# Mutating a minibinder against ribosomal protein uL18

The surface covered by this 64-residue minibinder lay across the β-strands of bacterial large ribosomal subunit protein uL18, the adjoining loops and parts of nearby helices. It mixed aromatic and aliphatic side chains with basic and acidic ones.

Target sequence: MSRIKGTVDRPRMSVHRSNRQLYVQIIDDYSGKVITGASTLSEEMKKIDASTPQERARELGKLIASKASERKITKVAFDRKKFKYHGNLKALAEGAREGGLEF

Starting binder: GEVEITIEVTEEGNSLYVKATAKREGDDEDDAKSFQLYPDDYSEDDVPEVVEDAYEIALAKLND

In silico complex, binder last:
């Protein structure tokens, strides 16, 4: 396998939400594999004392950034789909940037 | 029309793959919406809720 120098690989950060939970995953679209993911259901998130949904979303953002850092991923393409950039999505993005993700 | 939702659940190691596919009955397969949820470090007790969330999200996507 040979790599062309100068190619930038930015996996996609995808977010889904229900009435109860947020789910975020980092996906390598070339292989179709999920590199890592997190959700507000995770054991780490259950330990966090967040008083508002936006605080939970911010902490989830920090969590996914930490998981990405463990895999040496610093740059992602944020796939917000049709969602407006406000509320919980904005809080998640802010947390991810605070944790070191670039997008 | 009626809604058709298929949910596939796969557990591998500490990872849970929940793939959902949704379409309205009578629509072409090209109109189907699909997505995956990939929670990590989940509790086995949470799996029914993740499935219910997948159904909810799938239904919302058809109404979008």
């Amino acid at each position: 396998m040979s790599r062309i120098k100068g190619t930038v690989d930015r996996p996609r950060m995808s977010v889904h939400r229900s009435n109860r939970q947020l789910y975020v995953q980092i996906i390598d679209d070339y292989s179709g594999k999920v590199i890592t993911g997190a959700s507000t259901l995770s054991e780490e998130m259950k330990k966090i004392d967040a008083s508002t949904p936006q605080e939970r979303a911010r902490e989830l953002g920090k969590l996914i950034a930490s998981k990405a850092s463990e895999r040496k991923i610093t740059k992602v393409a944020f796939d917000r789909k049709k969602f407006k950039y406000h509320g919980n999505l904005k809080a998640l993005a802010e947390g991810a940037r605070e944790g070191g993700l670039e997008f | 029309g009626e809604v058709e939702i298929t949910i596939e659940v796969t557990e591998e190691g500490n990872s849970l793959y929940v793939k959902a596919t949704a379409k309205r009955e009578g629509d072409d397969e090209d109109d189907a919406k699909s997505f995956q949820l990939y929670p990590d470090d989940y509790s086995e007790d949470d799996v029914p809720e993740v499935v219910e969330d997948a159904y909810e999200i799938a239904l919302a996507k058809l109404n979008d």

The binder's third strand ran past target H16, Y23, Q25 and V34–G37, while its helix faced target R17–Q21 and Y23. All structures and outcomes here were predicted by computer, and no binding was measured. Each mutant was made from the running best and compared with it.

## D53F

D53F scored far below the starting design. In the binder's helix, D53 had hydrogen-bonded to target S18 and Y23 and formed a salt bridge with target R20. Phenylalanine can supply neither interaction, which probably explained why the mutant could not be placed reliably. It was discarded.

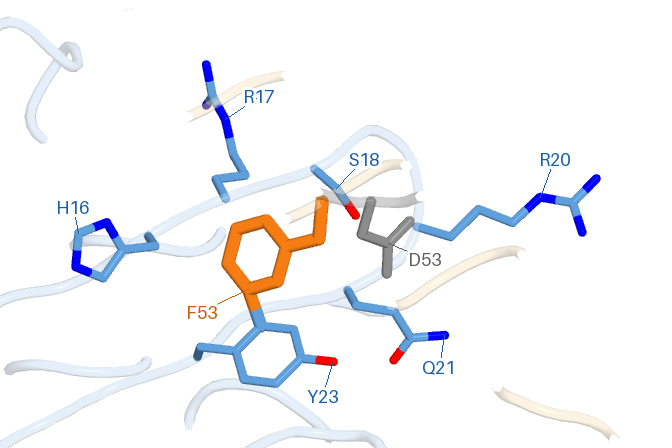
D53F beside target S18, R20 and Y23, with the old side chain gray, the new one orange and target residues blue. Dashes in these pictures mark polar contacts in a single prediction; only those that persist from model to model count as bonds in the text.

## E52A

E52A ranked level with the starting design. The neighbouring helix position lost its salt bridge to target R20, and binder E49 stopped packing against that arginine. With other binder acids around R20, this bridge may have been redundant. The mutation was not kept.

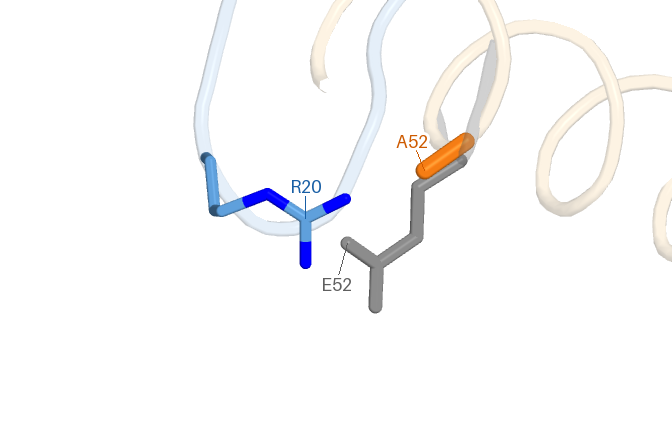
E52A and target R20.

## E56Y

E56Y was expected to reduce affinity. Binder E56 had hydrogen-bonded to the backbone of target N19 and paired with target R20. With tyrosine, the binding mode became uncertain, suggesting that a bulky, neutral ring suited this polar loop poorly. Glutamate stayed.

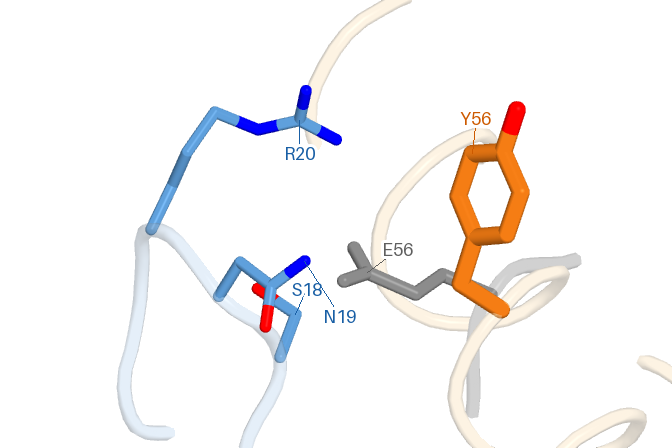
E56Y, overlaid on the earlier design's pose, near target S18, N19 and R20.

## L37K

L37K ranked far worse than the starting design. From the binder's third strand, leucine had packed against the rings of target H16 and Y23. No dependable complex emerged with lysine, plausibly because it brought a charge into a nonpolar contact. L37 was retained.

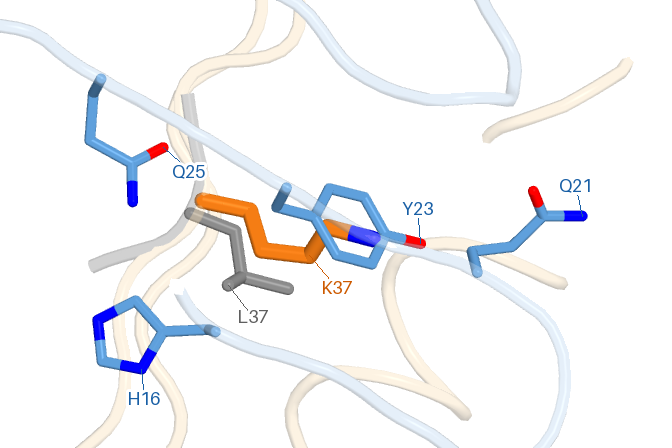
L37K, superposed on the earlier pose, with target H16 and Y23.

## F35Q

A large drop in predicted affinity followed F35Q. Binder F35, on the same face of the strand as L37, had rested against target H16. The mutant's position on the target was unresolved, so flexible, polar glutamine was apparently a poor substitute for the ring. It was dropped.

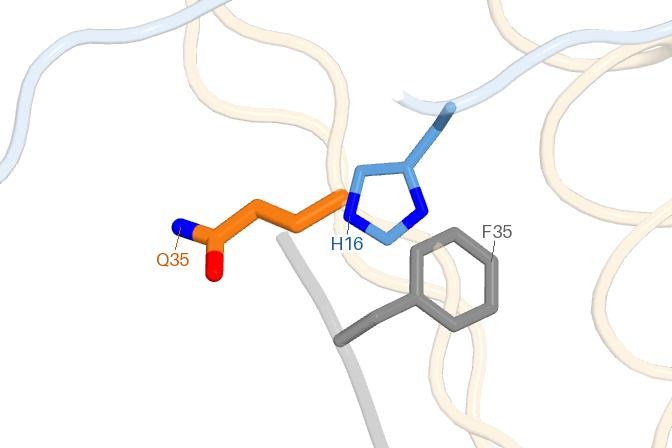
F35Q, laid onto the earlier pose, next to target H16.

## I57H

I57H scored below the starting design. In the binder's helix, I57 had packed against target R17 and S18, whereas the histidine mutant gave no trustworthy placement. A flat, polar ring may have fitted less well than a branched aliphatic group. The starting design remained the running best.

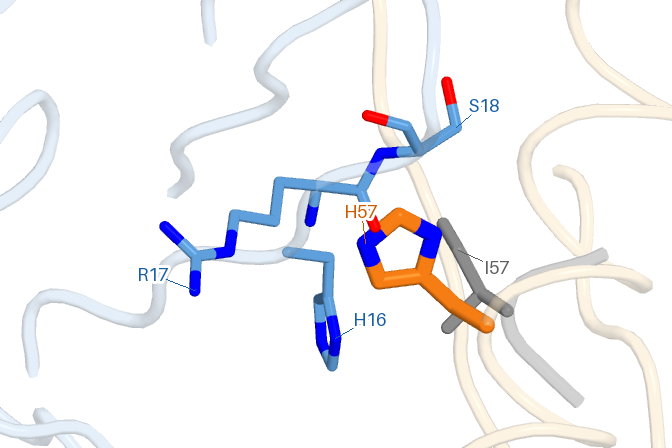
I57H, shown on the earlier pose, with target H16, R17 and S18.

## D40E/K61L

D40E/K61L was expected to enhance affinity and became the running best. At the end of the binder's third strand, D40 had formed a salt bridge with target K67. The longer glutamate kept it, reached target R71 as well, and hydrogen-bonded to and packed against target T36. In the helix, K61 had only grazed target H16 and K81, and leucine made no lasting contact.

Elsewhere, binder Y17 met target V34 and binder Q36 gained a backbone hydrogen bond to target Q25, while binder E56 lost its bridge to target R20. The contacts pointed toward E40, but this mutant could not separate the two mutations.

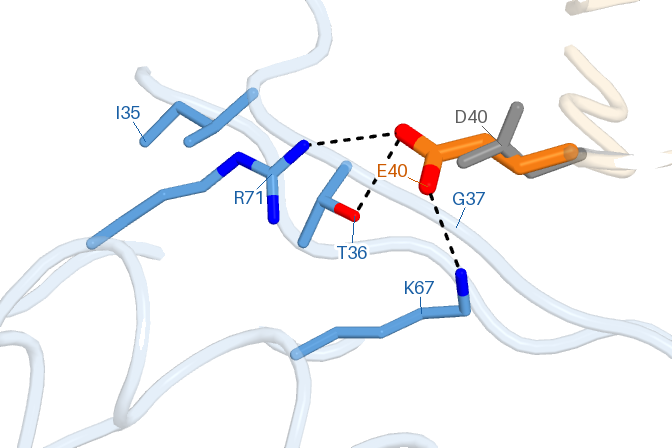
D40E with target T36, K67 and R71.

## E49A

E49A ranked better than the running best and was carried forward. In the binder's helix, E49 had packed against and formed a salt bridge with target R20, and had hydrogen-bonded to target Q21. Alanine merely brushed target R20 and Y23. The contacts did not explain the gain.

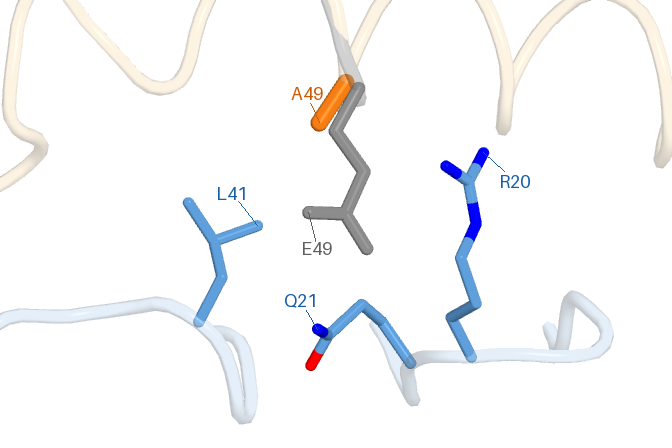
E49A near target R20, Q21 and L41.

## P39M

P39M scored above the running best and replaced it. In the binder's third strand, proline had by now made only glancing contact with target Y23 and S39. Methionine packed against target A38, S39, L41 and S42, so a long, flexible, nonpolar side chain seemed to fill space that proline could not. This apparently outweighed the packing lost between binder Y17 and Q36 and target V34, and between binder D46 and target L41.

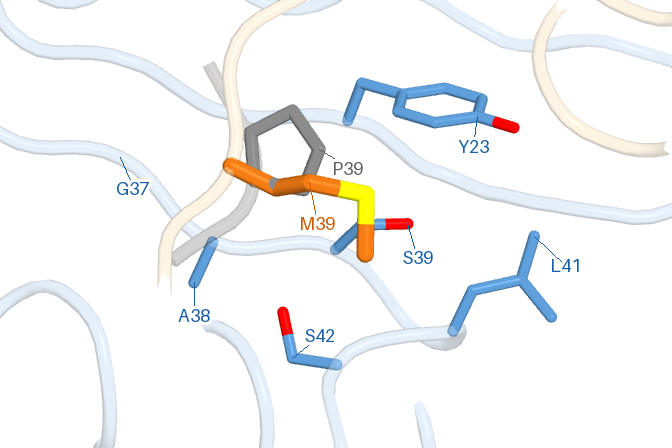
P39M against target A38, S39, L41 and S42.

## L61K

L61K left predicted affinity essentially unchanged. Leucine had no stable contact, the restored lysine only skimmed target H16, and binder Y38 picked up packing against target Q25. This reversion suggested that D40E had supplied the earlier double mutant's gain. L61 stayed.

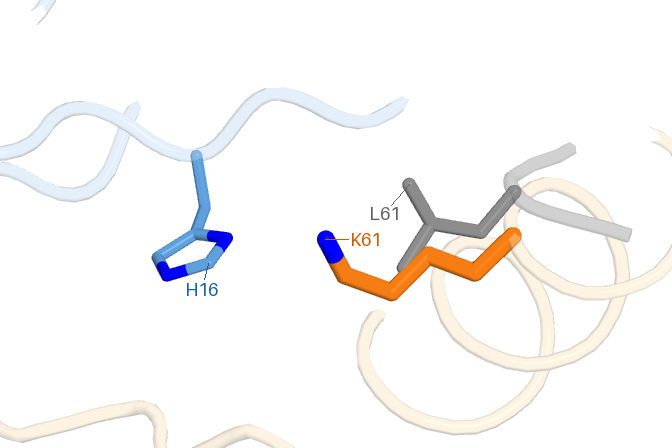
L61K and target H16.

## T21A/L61K

T21A/L61K scored on a par with the running best. Position 21, in the binder's second strand, made no sustained target contact as threonine or alanine. Binder K61 again grazed target H16, and binder Y38 again met target Q25. Neither mutation was adopted.

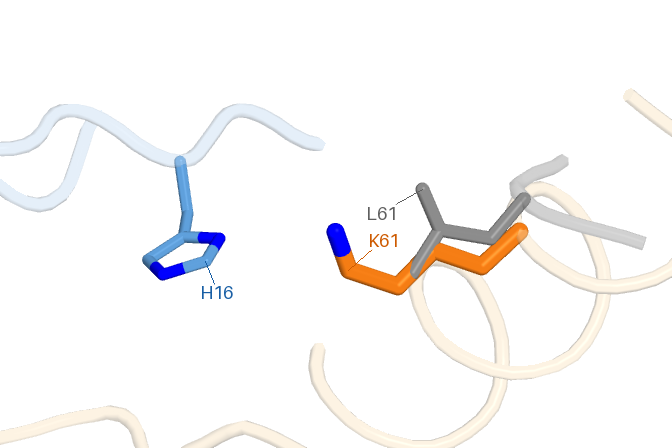
L61K from the T21A/L61K mutant, near target H16.

## M39E/E52A

M39E/E52A ranked worse and was set aside. Binder E39 hydrogen-bonded to target S39 and S42 but, of methionine's packing, kept only that with target S42. Binder A52 gave up the bridge to target R20. Binder E40 also stopped packing against target T36, and binder D41 lost its backbone hydrogen bond and packing with target E43. Since E52A alone had been neutral in the starting design, M39E was the likelier cause: hydrogen bonds seemingly did not make up for nonpolar packing.

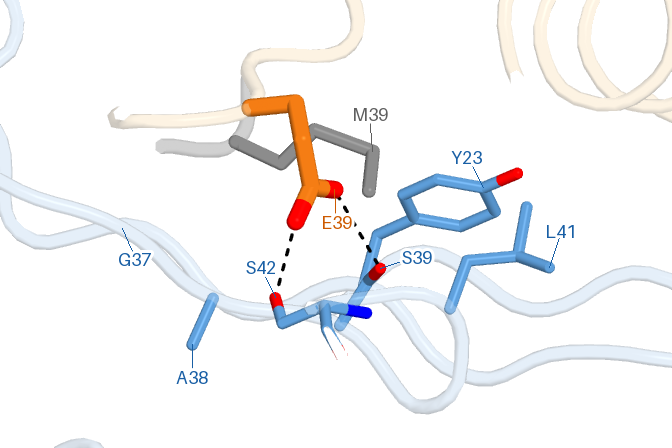
M39E with target A38, S39, L41 and S42.

## D45K

No appreciable change in predicted affinity came from D45K. Neither aspartate nor lysine at this binder helix position engaged the target consistently, which probably explained why reversing the charge was tolerated. It was not carried forward.

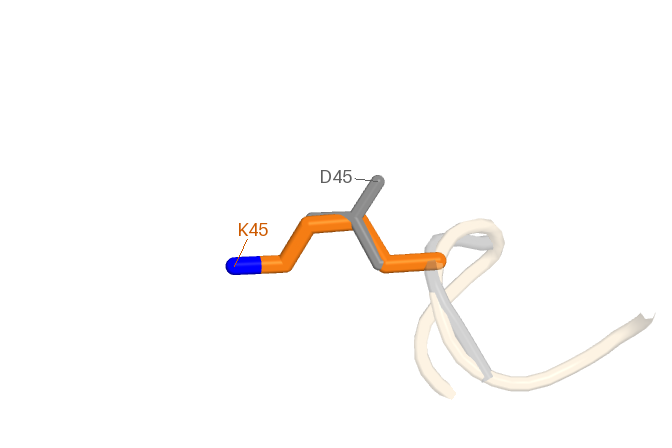
D45K, with no target residue close enough to be drawn.

## D46E

D46E scored below the running best. Like aspartate, glutamate in the binder's helix paired with target K46 and lay near the like charge of target E43. It added packing against target L41, while binder M39 lost contact with target A38. The longer side chain may have disturbed methionine's fit, though the evidence was thin. D46 remained.

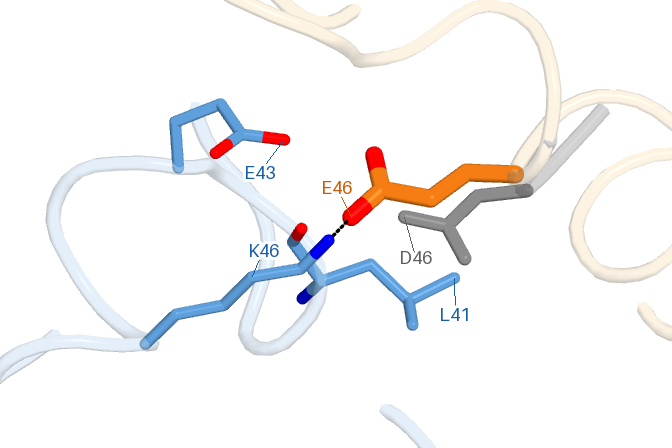
D46E among target L41, E43 and K46.

## D41N/Y42N

D41N/Y42N was expected to reduce affinity and was not kept. In the binder's loop, D41 had made backbone hydrogen bonds and packing contacts with target E43 and E44, despite sharing E44's charge. Asparagine removed that repulsion, kept the backbone bond to E43 and hydrogen-bonded to E44, but no longer packed against E43. Binder position 42 lost its faint contact with target E43.

Binder M39 traded target L41 and S42 for target Y23, and binder Q36 regained target V34. The change around methionine may have been costly, but neither mutation could be blamed individually.

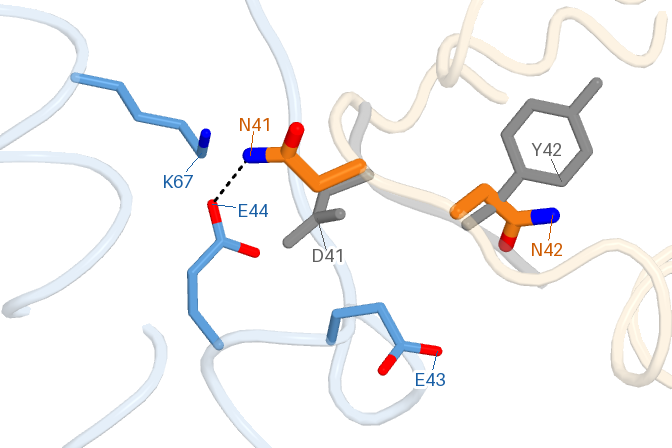
D41N/Y42N near target E43, E44 and K67.

## Y38F

Y38F ranked alongside the running best. In the binder's third strand, phenylalanine preserved tyrosine's backbone hydrogen bond to target Q25 and its packing against target V34, T36 and G37, and added packing against Q25. The hydroxyl appeared dispensable, but tyrosine stayed.

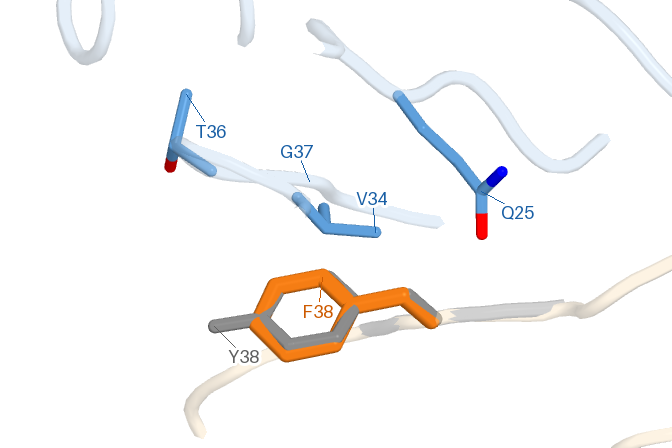
Y38F over target Q25, V34, T36 and G37.

## Y38W

Y38W scored far below the running best. Tryptophan retained tyrosine's contacts, yet binder E40 lost its hydrogen bond and packing with target T36. As tyrosine and phenylalanine had performed alike, the larger double ring probably crowded this neighbour. It was rejected.

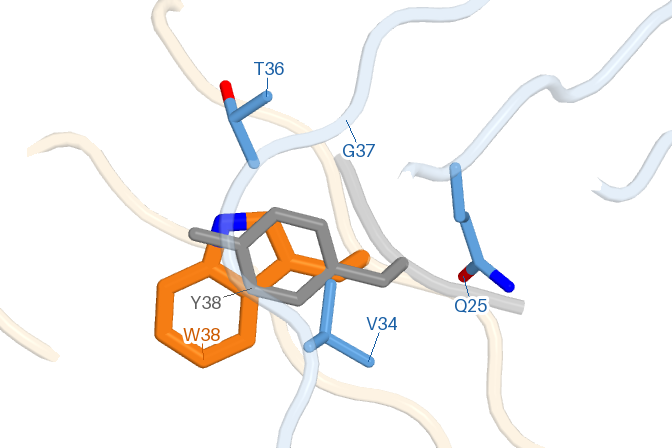
Y38W beside target Q25, V34, T36 and G37.

## E40K

E40K was expected to reduce affinity sharply. Binder E40 had engaged target T36, the backbone of G37, and the positive charges of K67 and R71. Lysine held none of these contacts, most likely because of charge repulsion. Binder M39 also lost target A38, and binder D41 lost its hold on target E43. New packing of binder D46 against target L41 and binder I57 against target H16 did not compensate. Glutamate was retained.

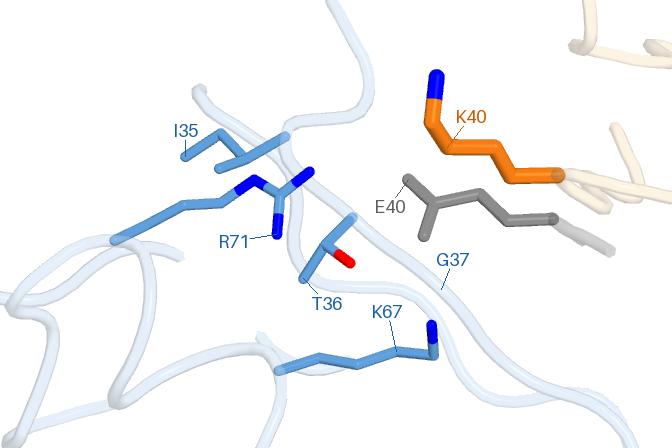
E40K facing target T36, K67 and R71.

## T21A/A49E

T21A/A49E ranked about even with the running best and was not adopted. Binder position 21 again stayed clear of the target. Where A49 had lightly touched target Y23 and L41, glutamate packed against target R20 and L41, and restored the R20 salt bridge and Q21 hydrogen bond. Binder Y38 also met target Q25. These contacts brought no net gain, and the earlier advantage of alanine did not recur in this background.

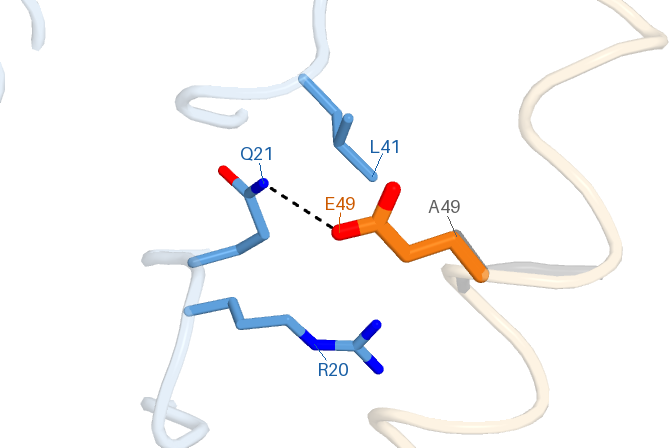
A49E with target R20, Q21 and L41.

## The resulting design

The overall best carried P39M/D40E/E49A/K61L. It ranked far better than the starting design, and its interface was predicted with confidence.

Final binder: GEVEITIEVTEEGNSLYVKATAKREGDDEDDAKSFQLYMEDYSEDDVPAVVEDAYEIALALLND

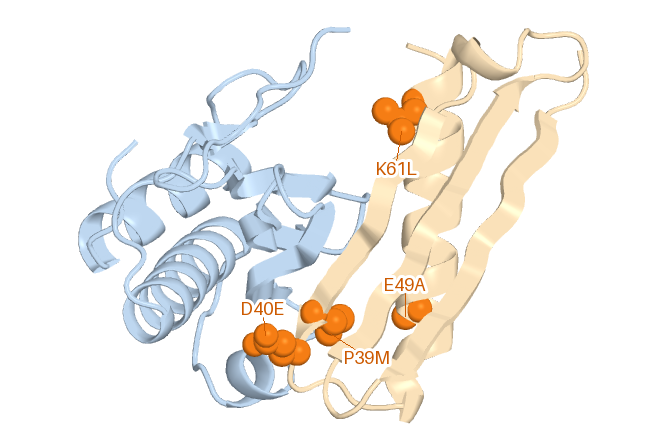
The whole final complex, with the target pale blue, the binder pale orange and side chains that differ from the start as orange spheres.

## What the predictions favored

Along the binder's third strand, the predictions favored nonpolar F35 and L37 against target H16 and Y23, and tyrosine or phenylalanine at 38 over target V34–G37. They preferred methionine at 39, reaching target A38–S42, and glutamate at 40, meeting target T36, K67 and R71. In the binder's helix, they favored acidic D53 and E56 at the target's S18–R20 loop, aliphatic I57 against target R17 and S18, and the shorter acid at 46, opposite target K46.

The choices to avoid were glutamine at binder position 35, lysine at 37 or 40, tryptophan at 38, aromatic rings at 53, 56 or 57, and probably glutamate at 39. The binder's D41/Y42 loop fared better intact than with two asparagines. Binder positions 21, 45, 52 and 61 tolerated the substitutions tried, and the preference at 49 was uncertain. Not every salt bridge counted: target R20 appeared to need no partner at binder position 49 or 52 when the other acids were present.